Review of minibinder designs against a lysine-specific metallo-endopeptidase domain

The target was the lysine-specific metallo-endopeptidase domain-containing protein of Motiliproteus sp. MSK22-1, possibly just one domain of it.

Target sequence: MIRHPLGSVQVFPDRQGGHINNEHMRHESPPPSYEEAVSGSNTEQAPPPYYRTEAHGSYKLHKETEDLVKAHDKLASDDAIRTDFSSVFDKNVTISGAYNYNPKAVIEEAYTQSATCRRLTNHAFSREDNPKISITSEGVFSPSANLAEKTVRLPGDKSWVKNHAYLSTQGMRDMSLERGVIHEVVHALTGLGDPDPDYADDCPGPVSHYTNLILKEMGRNEPFRVSYAIPDR

Starting binder, 87 residues: YFSEYSVLSILYKRLPKEQFKELKEYLRKFRKKYGFGDTELGQDFFEWIVDLVDNDYFDDVFEDGNLDDFLDAVREKFGDEVVEVLR

Folding the sequences together gives this model.
């Protein structure tokens, strides 16, 4: 498929890494293994989307997220498993700092188990002139990603998940290590940001959408993240 | 990414319900007046809150059953005008 990535390294939107990317569009569910209806958001299609499970629920996509995901999916179409992935990873990613978990192992399992992860990763790693993605734990308390620097920041102590929560189709849930790691890595792999504040309370952005799909394809039972809202308790 | 949502997620886990609800309203007022991460003041404010979470000062700012110490810290860092917007 397309080997011409979008070509731009954008500053991260929501914290002013230069400006807010508010071009996030609604994302539709990627193809599942079955012909079941999938409603990533409000749905009107007679033929169902490709992907849905009862444990995960459904959510609506803003049109901006949907357009961003569709555009990126056209570029990132190769889901073949690379037999040398461990060495390809090491050529494209540098991991520094101390960890009591293994970020590479989390990413390798996602790559092995998820066609979506493979598509995003294979596309990102096909560019010979891209700088390496840097994953660091030095001085990091909360997960984040800086797209312009291609830096993923992950706390080295996995207990950080105890301080984070997300709104799911089943209410507030504790963050999981895998969800947190995959979310930040998808930022770096895709160059996509978080959703525009105007709709971030109602819909996921493209990165949360991809993360939902990856975790589902990995066979995790975590309910989908539906937005960035944190309701009152 | 650092954002209002990351800060709210952490505060949701660490604050009692009543403090969290009140703080969330303060953050909504800030956003309405000064904007989100697209302004220098907004970025500075949310970075500062993340720093409180990362540092030993969290308990000093949020220890009691109200947000007076938080507002005092806001006043010291950002001035009276910001505090009056939050109130």
């Amino acid at each position: 498929m397309i080997r011409h990535p979008l070509g731009s390294v954008q500053v991260f939107p929501d914290r002013q890494g230069g400006h807010i990317n508010n071009e996030h569009m609604r994302h539709e569910s990627p193809p599942p293994s079955y012909e079941e209806a999938v409603s990533g958001s409000n749905t009107e299609q007679a033929p169902p989307p490709y992907y849905r499970t009862e444990a995960h629920g459904s959510y609506k996509l803003h049109k901006e997220t949907e357009d961003l995901v569709k555009a990126h999916d056209k570029l990132a179409s190769d889901d073949a498993i690379r037999t040398d992935f461990s060495s390809v990873f090491d050529k494209n990613v540098t991991i520094s700092g101390a960890y009591n978990y293994n970020p590479k192992a989390v990413i390798e399992e996602a790559y092995t188990q998820s066609a979506t992860c493979r598509r995003l990763t294979n596309h990102a790693f096909s560019r010979e002139d891209n700088p390496k993605i840097s994953i660091t734990s030095e001085g990091v308390f909360s997960p984040s990603a800086n797209l312009a620097e291609k830096t993923v920041r992950l706390p080295g102590d996995k207990s950080w998940v105890k301080n984070h929560a997300y709104l799911s189709t089943q209410g507030m849930r504790d963050m999981s290590l895998e969800r947190g790691v995959i979310h930040e890595v998808v930022h770096a792999l895709t160059g996509l940001g978080d959703p525009d504040p105007d709709y971030a309370d109602d819909c996921p952005g493209p990165v949360s959408h991809y993360t939902n799909l990856i975790l589902k394809e990995m066979g995790r039972n975590e309910p989908f993240r539906v937005s960035y809202a944190i309701p009152d308790r | 990414y650092f954002s209002e949502y990351s800060v709210l997620s952490i505060l949701y886990k660490r604050l009692p319900k009543e403090q969290f609800k009140e703080l969330k309203e303060y953050l909504r007022k800030f956003r309405k007046k000064y904007g989100f991460g697209d302004t220098e003041l907004g970025q500075d404010f949310f970075e500062w809150i993340v720093d409180l979470v990362d540092n030993d000062y969290f308990d000093d700012v949020f220890e009691d059953g109200n947000l007076d110490d938080f507002l005092d810290a806001v006043r010291e860092k950002f001035g009276d005008e910001v505090v009056e917007v939050l109130r």

Every structure and binding outcome here was computed, and none was measured.

The R31I variant was predicted to bind about as well as the starting design, which remained the incumbent, or best design so far. Arg31, in the binder's second helix, had rested against target Pro197, whereas isoleucine found no steady partner. In a shifted pose, binder Tyr5 gained a hydrogen bond to target Asp201, while binder Tyr1 let go of target Glu184 and His187. The Arg31 contact appeared dispensable.

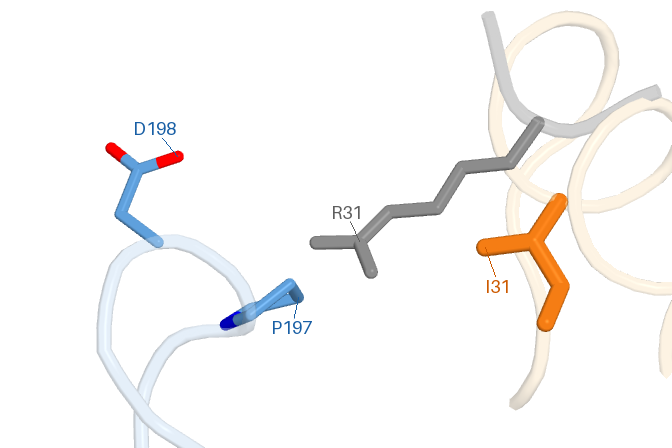
R31I is shown near target Pro197 and Asp198, with the old side chain gray, the new one orange and target residues blue, as in all the close-ups. These views use one predicted model apiece and draw its polar contacts as dashes; the description keeps to bonds found in a majority of the models.

With Y5W and D51F introduced together, the predicted verdict was improvement, and this design became the incumbent. In the binder's first helix, Trp5 kept the tyrosine's contact with target Tyr228 but not with Ala200. Position 51, in the third helix, had no steady target contact before or after. The pose moved, and binder Tyr1 lost its backbone hydrogen bond to target Glu184. These contacts did not explain the gain, and neither replacement could be credited alone.

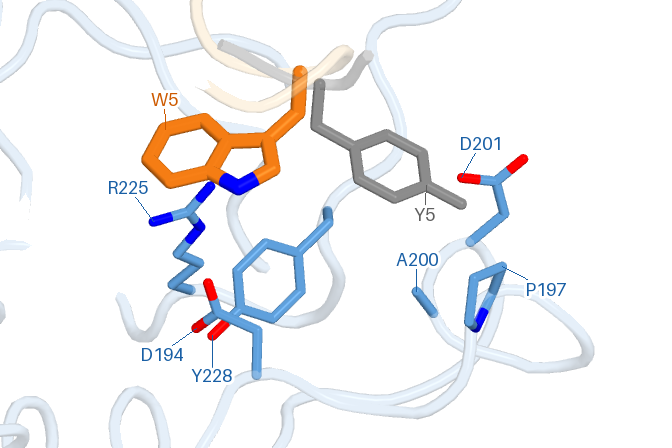
Y5W is shown with target Pro197, Ala200, Asp201, Arg225 and Tyr228.

E47D was evaluated next, and the computed call was neutral, so the incumbent stayed. Glu47, in the binder's third helix, had lacked a steady partner, and the shorter aspartate lay against target Arg3. As the pose shifted, binder Trp5 reached target His164 and Met175 and hydrogen-bonded to the Ala165 backbone. Added contacts alone were evidently no guarantee of a better prediction.

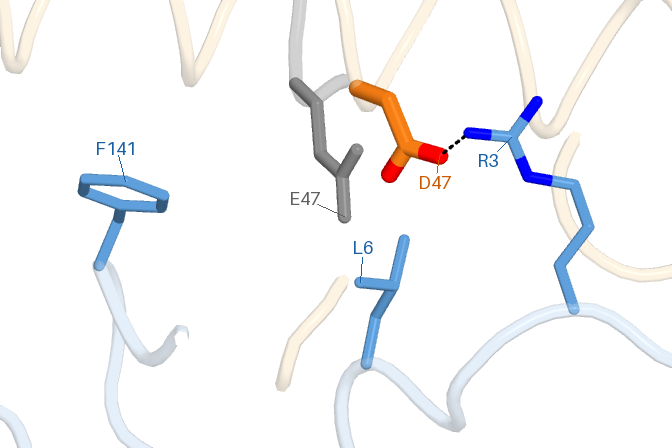
E47D is shown with target Arg3, Leu6 and Phe141.

The F2N variant was predicted to bind better and took over as incumbent. Phe2, in the binder's opening loop, had leaned on target Ser142, while asparagine only grazed target Leu6, Asp194 and Tyr228. The binder resettled with its Trp5 against target His164, Met175 and Ile230. Removing the bulky ring may have let the first helix seat better, although E47D had produced some of the same contacts without benefit.

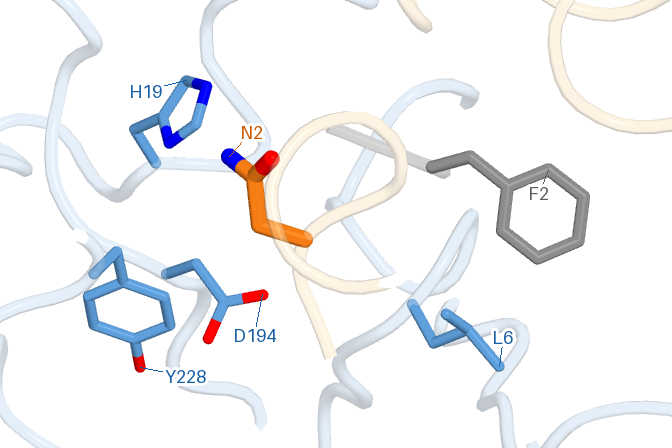
F2N is shown near target Leu6, Asp194 and Tyr228, with the old binder laid onto the new pose.

When F20H and F36Y were introduced, the predicted verdict was severe impairment, and both were dropped. Phe20, in the binder's second helix, had covered target Ile230 and Asp232, while Phe36, in a binder loop, had no steady target contact. The variant could not be placed on the target with confidence. A smaller, more polar ring plausibly suited the hydrophobic Ile230 poorly, but F36Y may have contributed.

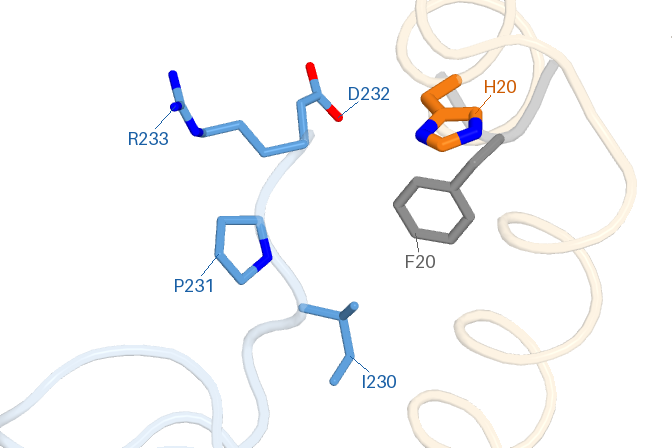
F20H is shown near target Ile230, Pro231, Asp232 and Arg233, with the variant laid onto the earlier design's pose.

For S9A with F36Q, the computed call was unfavorable, and the incumbent stood. Ser9, in the binder's first helix, had touched target His164 and hydrogen-bonded to the Ala165 backbone. Alanine bonded to Ala165 backbone to backbone and touched target Ile230, while binder position 36 still had no steady partner. Binder Trp5 moved from target His164, Met175 and Arg225 toward Pro197 and Ala200. Losing the serine hydroxyl may have unseated the helix, though its effect was not isolated.

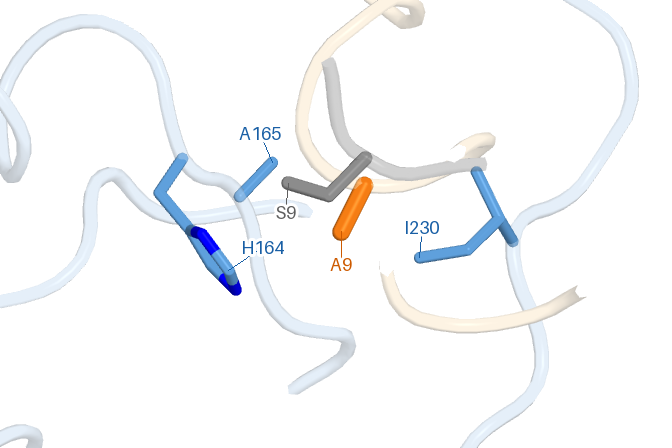
S9A is shown near target His164, Ala165 and Ile230, with the old binder laid onto the new pose.

The variant carrying S3H and K13N was predicted to bind far worse and was set aside. Binder position 3 had no steady target contact in either form. Lys13, in the first helix, had lain along target Asn163, His164 and Ala165 and formed a salt bridge with Asp174. The short, neutral asparagine only brushed Asp174 and Arg233. Lost reach and charge were the likeliest cause, and new hydrogen bonds from binder Ile10 and Arg14 to target Asn163 did not compensate.

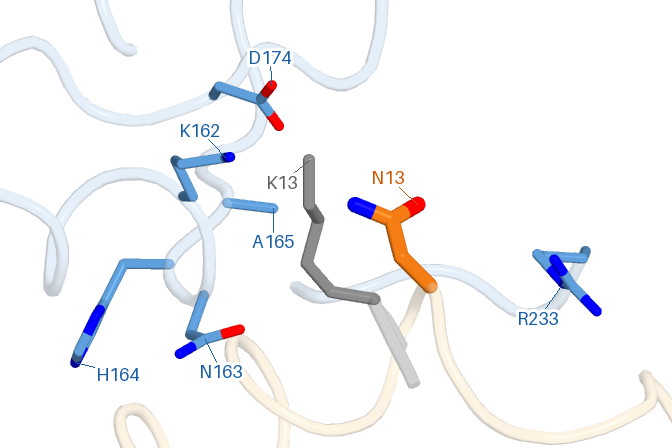
K13N is shown with target Asn163, His164, Ala165, Asp174 and Arg233.

Introducing Y1N and I10A brought a predicted improvement, and both were carried forward. In the incumbent, binder Tyr1 had only skimmed the target. Asn1 hydrogen-bonded through backbone to target His183, His187 and Asp194, with further bonds to His183, Glu184 and Arg225. In the first helix, Ala10 kept the isoleucine's contact with target His164 but gave up Asn163, and binder Lys13 gained a bond to the target's Lys162 backbone. A small polar residue seemed to fit the charged site around Glu184, though I10A may have shared the credit.

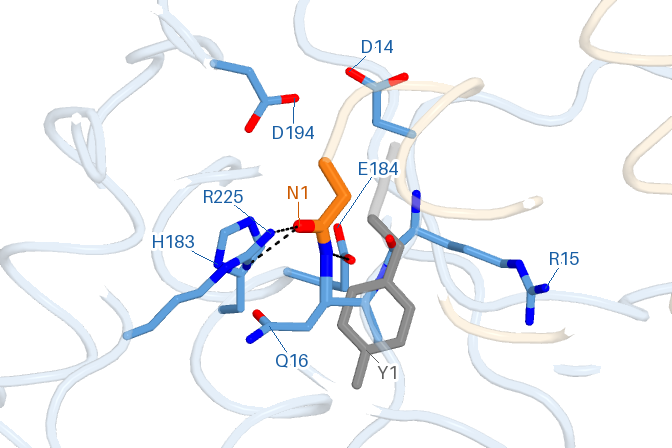
Y1N is shown with target His183, Glu184, Asp194 and Arg225.

S6Y with A10I was evaluated, and the predicted call was unfavorable, leaving the incumbent in place. Binder Ser6 had no steady partner, whereas tyrosine pressed against target Ser142, Pro143 and His164. The restored Ile10 again touched both Asn163 and His164 of the target. The binder adopted a different pose, suggesting that this face of its first helix could not take so much added bulk in the earlier arrangement.

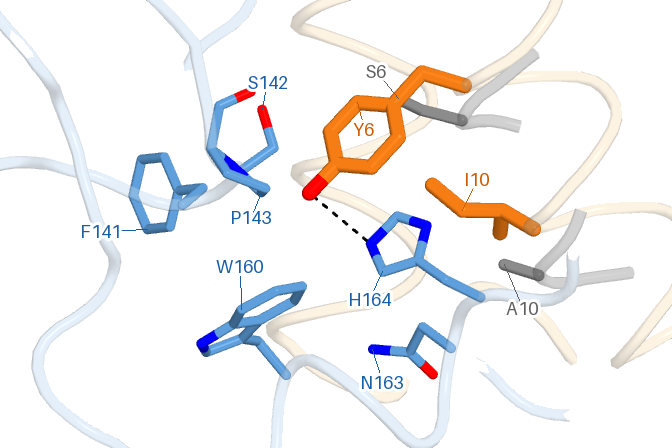
S6Y and A10I are shown near target Ser142, Pro143, Asn163 and His164, with the old binder laid onto the new pose.

The N2H and E76Q variant was expected to bind far worse than the incumbent and was discarded. Binder Asn2 had by then formed a backbone hydrogen bond to target Asp194, while histidine made only glancing contact with Asp194 and Val11. Neighboring Asn1 lost its hold on target His183. Position 76, in the binder's fifth helix, had no steady target contact either way. A ring at position 2 probably disturbed the terminus, consistent with the earlier gain on removing phenylalanine.

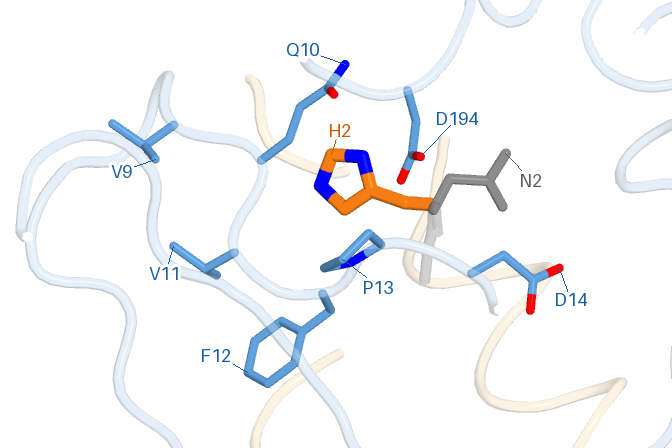
N2H is shown with target Val11, Phe12, Asp14 and Asp194.

With F20Y alone, the computed verdict was impairment, so phenylalanine was retained. Binder Phe20 had sat against target Ile230, whereas tyrosine hydrogen-bonded to the backbones of Ile230 and Pro231 and leaned on Asp232. Binder Trp5 and Ser9 gained contacts in the shifted pose, but Lys13 lost its bond to target Lys162. As the histidine design had hinted, this position seemed to prefer a nonpolar ring, even when a polar one found partners.

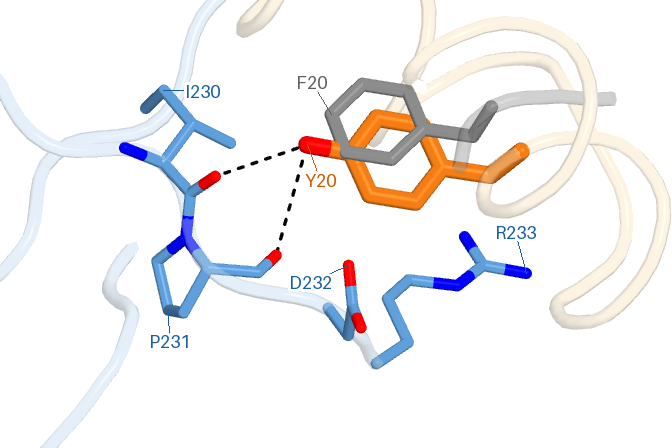
F20Y is shown with target Ile230, Pro231, Asp232 and Arg233.

For L8E with K24E, the predicted call was strongly unfavorable, and neither was kept. Leu8, in the binder's first helix, had touched target Ile230. Lys24, in the second, had hydrogen-bonded to the Ile230 backbone and formed a salt bridge with target Asp232. No reliable placement emerged for the variant. One replacement put charge against a hydrophobic side chain and the other presumably turned attraction into repulsion, so either could have been responsible.

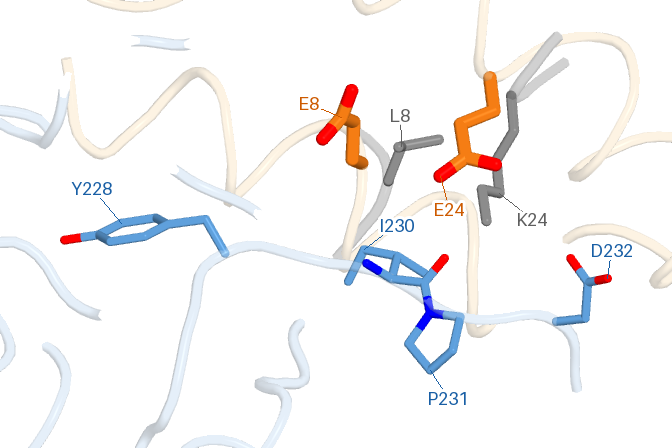
K24E and L8E are shown with target Tyr228, Ile230, Pro231 and Asp232.

The F51M variant was predicted to bind about equally, and the incumbent was unchanged. Binder Phe51 had come to rest against target Phe141, while methionine held no steady contact in the shifted pose. That aromatic pairing therefore seemed to contribute little.

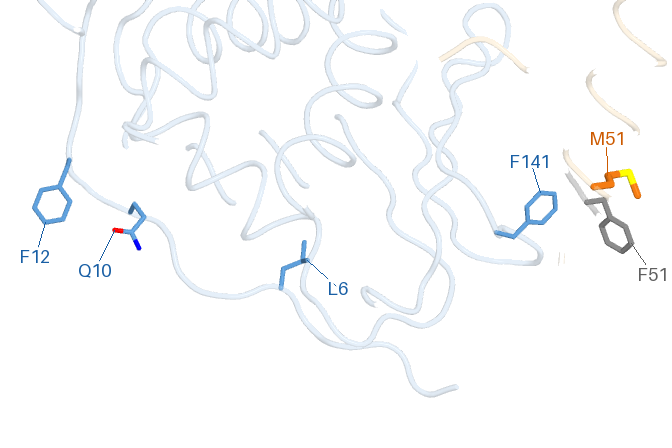
F51M is shown with target Leu6, Gln10, Phe12 and Phe141.

When L8D and K24E were introduced, the predicted verdict was severe impairment, and the incumbent stayed. Again the binder had no dependable pose, so the contacts of its Leu8 and Lys24 with target Ile230 and Asp232 had no identifiable substitutes. A shorter acid at position 8 offered no rescue. Because both acidic designs shared K24E, the two positions could not be judged separately.

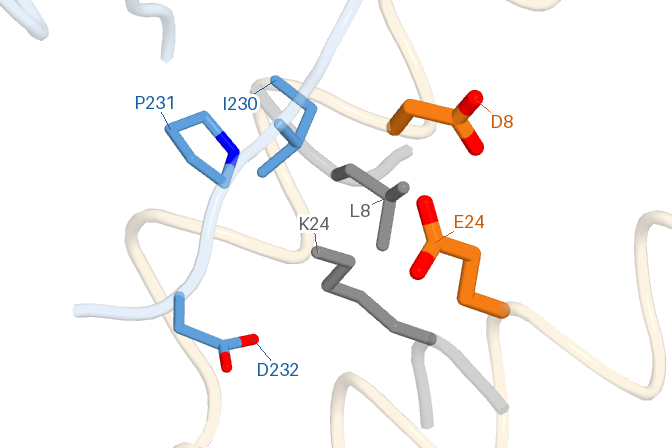
K24E and L8D are shown with target Ile230, Pro231 and Asp232.

V7A with D54Q received a favorable computed call and became the incumbent. Binder position 7 had no steady target contact before or after. Asp54, in the third helix, had touched target Phe141 and hydrogen-bonded to Ser142. The longer, neutral glutamine bonded to the Phe141 backbone and lay against both Phe141 and Asn163. Binder Trp5 gained a bond to the target's Ala165 backbone as Ser9 lost its own, and Lys13 released target Lys162. Glutamine's reach may have helped, but so may the smaller Ala7, indirectly.

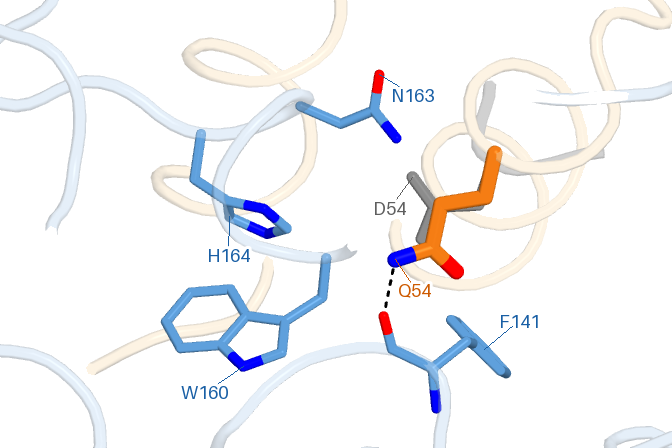
D54Q is shown near target Phe141, Trp160, Asn163 and His164, with the old binder laid onto the new pose.

The E47L and V50T variant was predicted to bind about as well as the incumbent and was not adopted. In the binder's third helix, leucine met target Phe12 and Phe141, where glutamate had only grazed Phe141, and threonine preserved the valine's contact with Phe141. Binder Asn1 and Ser6 gained hydrogen bonds, while Arg28 lost a salt bridge with target Asp201. These changes may have offset one another.

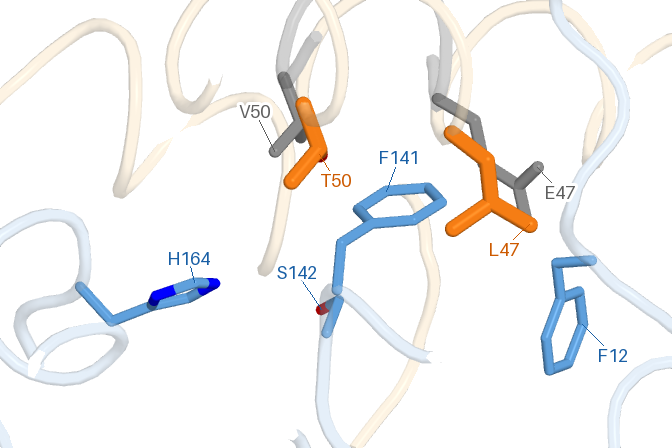
V50T and E47L are shown with target Phe12, Phe141, Ser142 and His164.

The best design overall was thus the one completed by V7A and D54Q, which also carried Y1N, F2N, Y5W, I10A and D51F. It was predicted to bind far better than the start, with a confidently modelled interface.

Final binder: NNSEWSALSALYKRLPKEQFKELKEYLRKFRKKYGFGDTELGQDFFEWIVFLVQNDYFDDVFEDGNLDDFLDAVREKFGDEVVEVLR

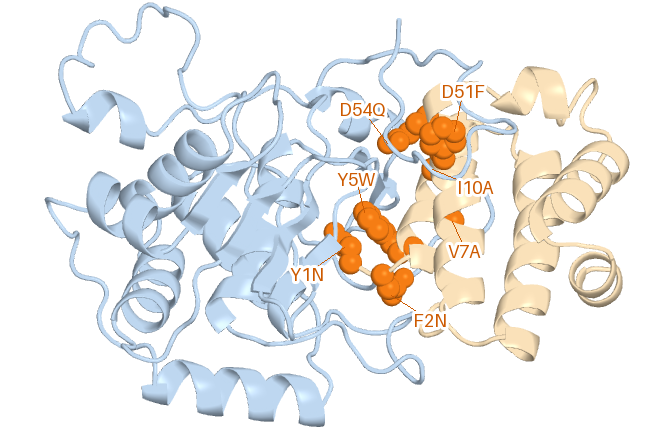
The whole final complex is shown with the target pale blue, the binder pale orange and side chains that differ from the start as orange spheres.

The predictions favored a small, polar binder terminus, with Asn1 bonding around target His183, Glu184, His187, Asp194 and Arg225, and no ring at position 2. In the binder's first helix, they favored a large aromatic Trp5 among target His164, Met175, Tyr228 and Ile230, small residues at 6 and 10, serine at 9, and a long, positive Lys13 reaching target Asp174. Binder Tyr12 also lay against target Met172, Ile230 and Arg233, but was never varied.

Around target Ile230 and Asp232, the predictions favored nonpolar Leu8 and Phe20 on the binder, with a positive Lys24. Near target Phe141 and Asn163, they favored neutral, polar Gln54, while binder positions 47, 50 and 51 tolerated the replacements tried. The changes to avoid were acids at 8 and 24, a polar ring at 20, a short neutral residue at 13, and added bulk at 2 or at 6 and 10 together. Only the preferences at 2 and 20 were backed by single replacements, so the rest remained inferences from paired changes.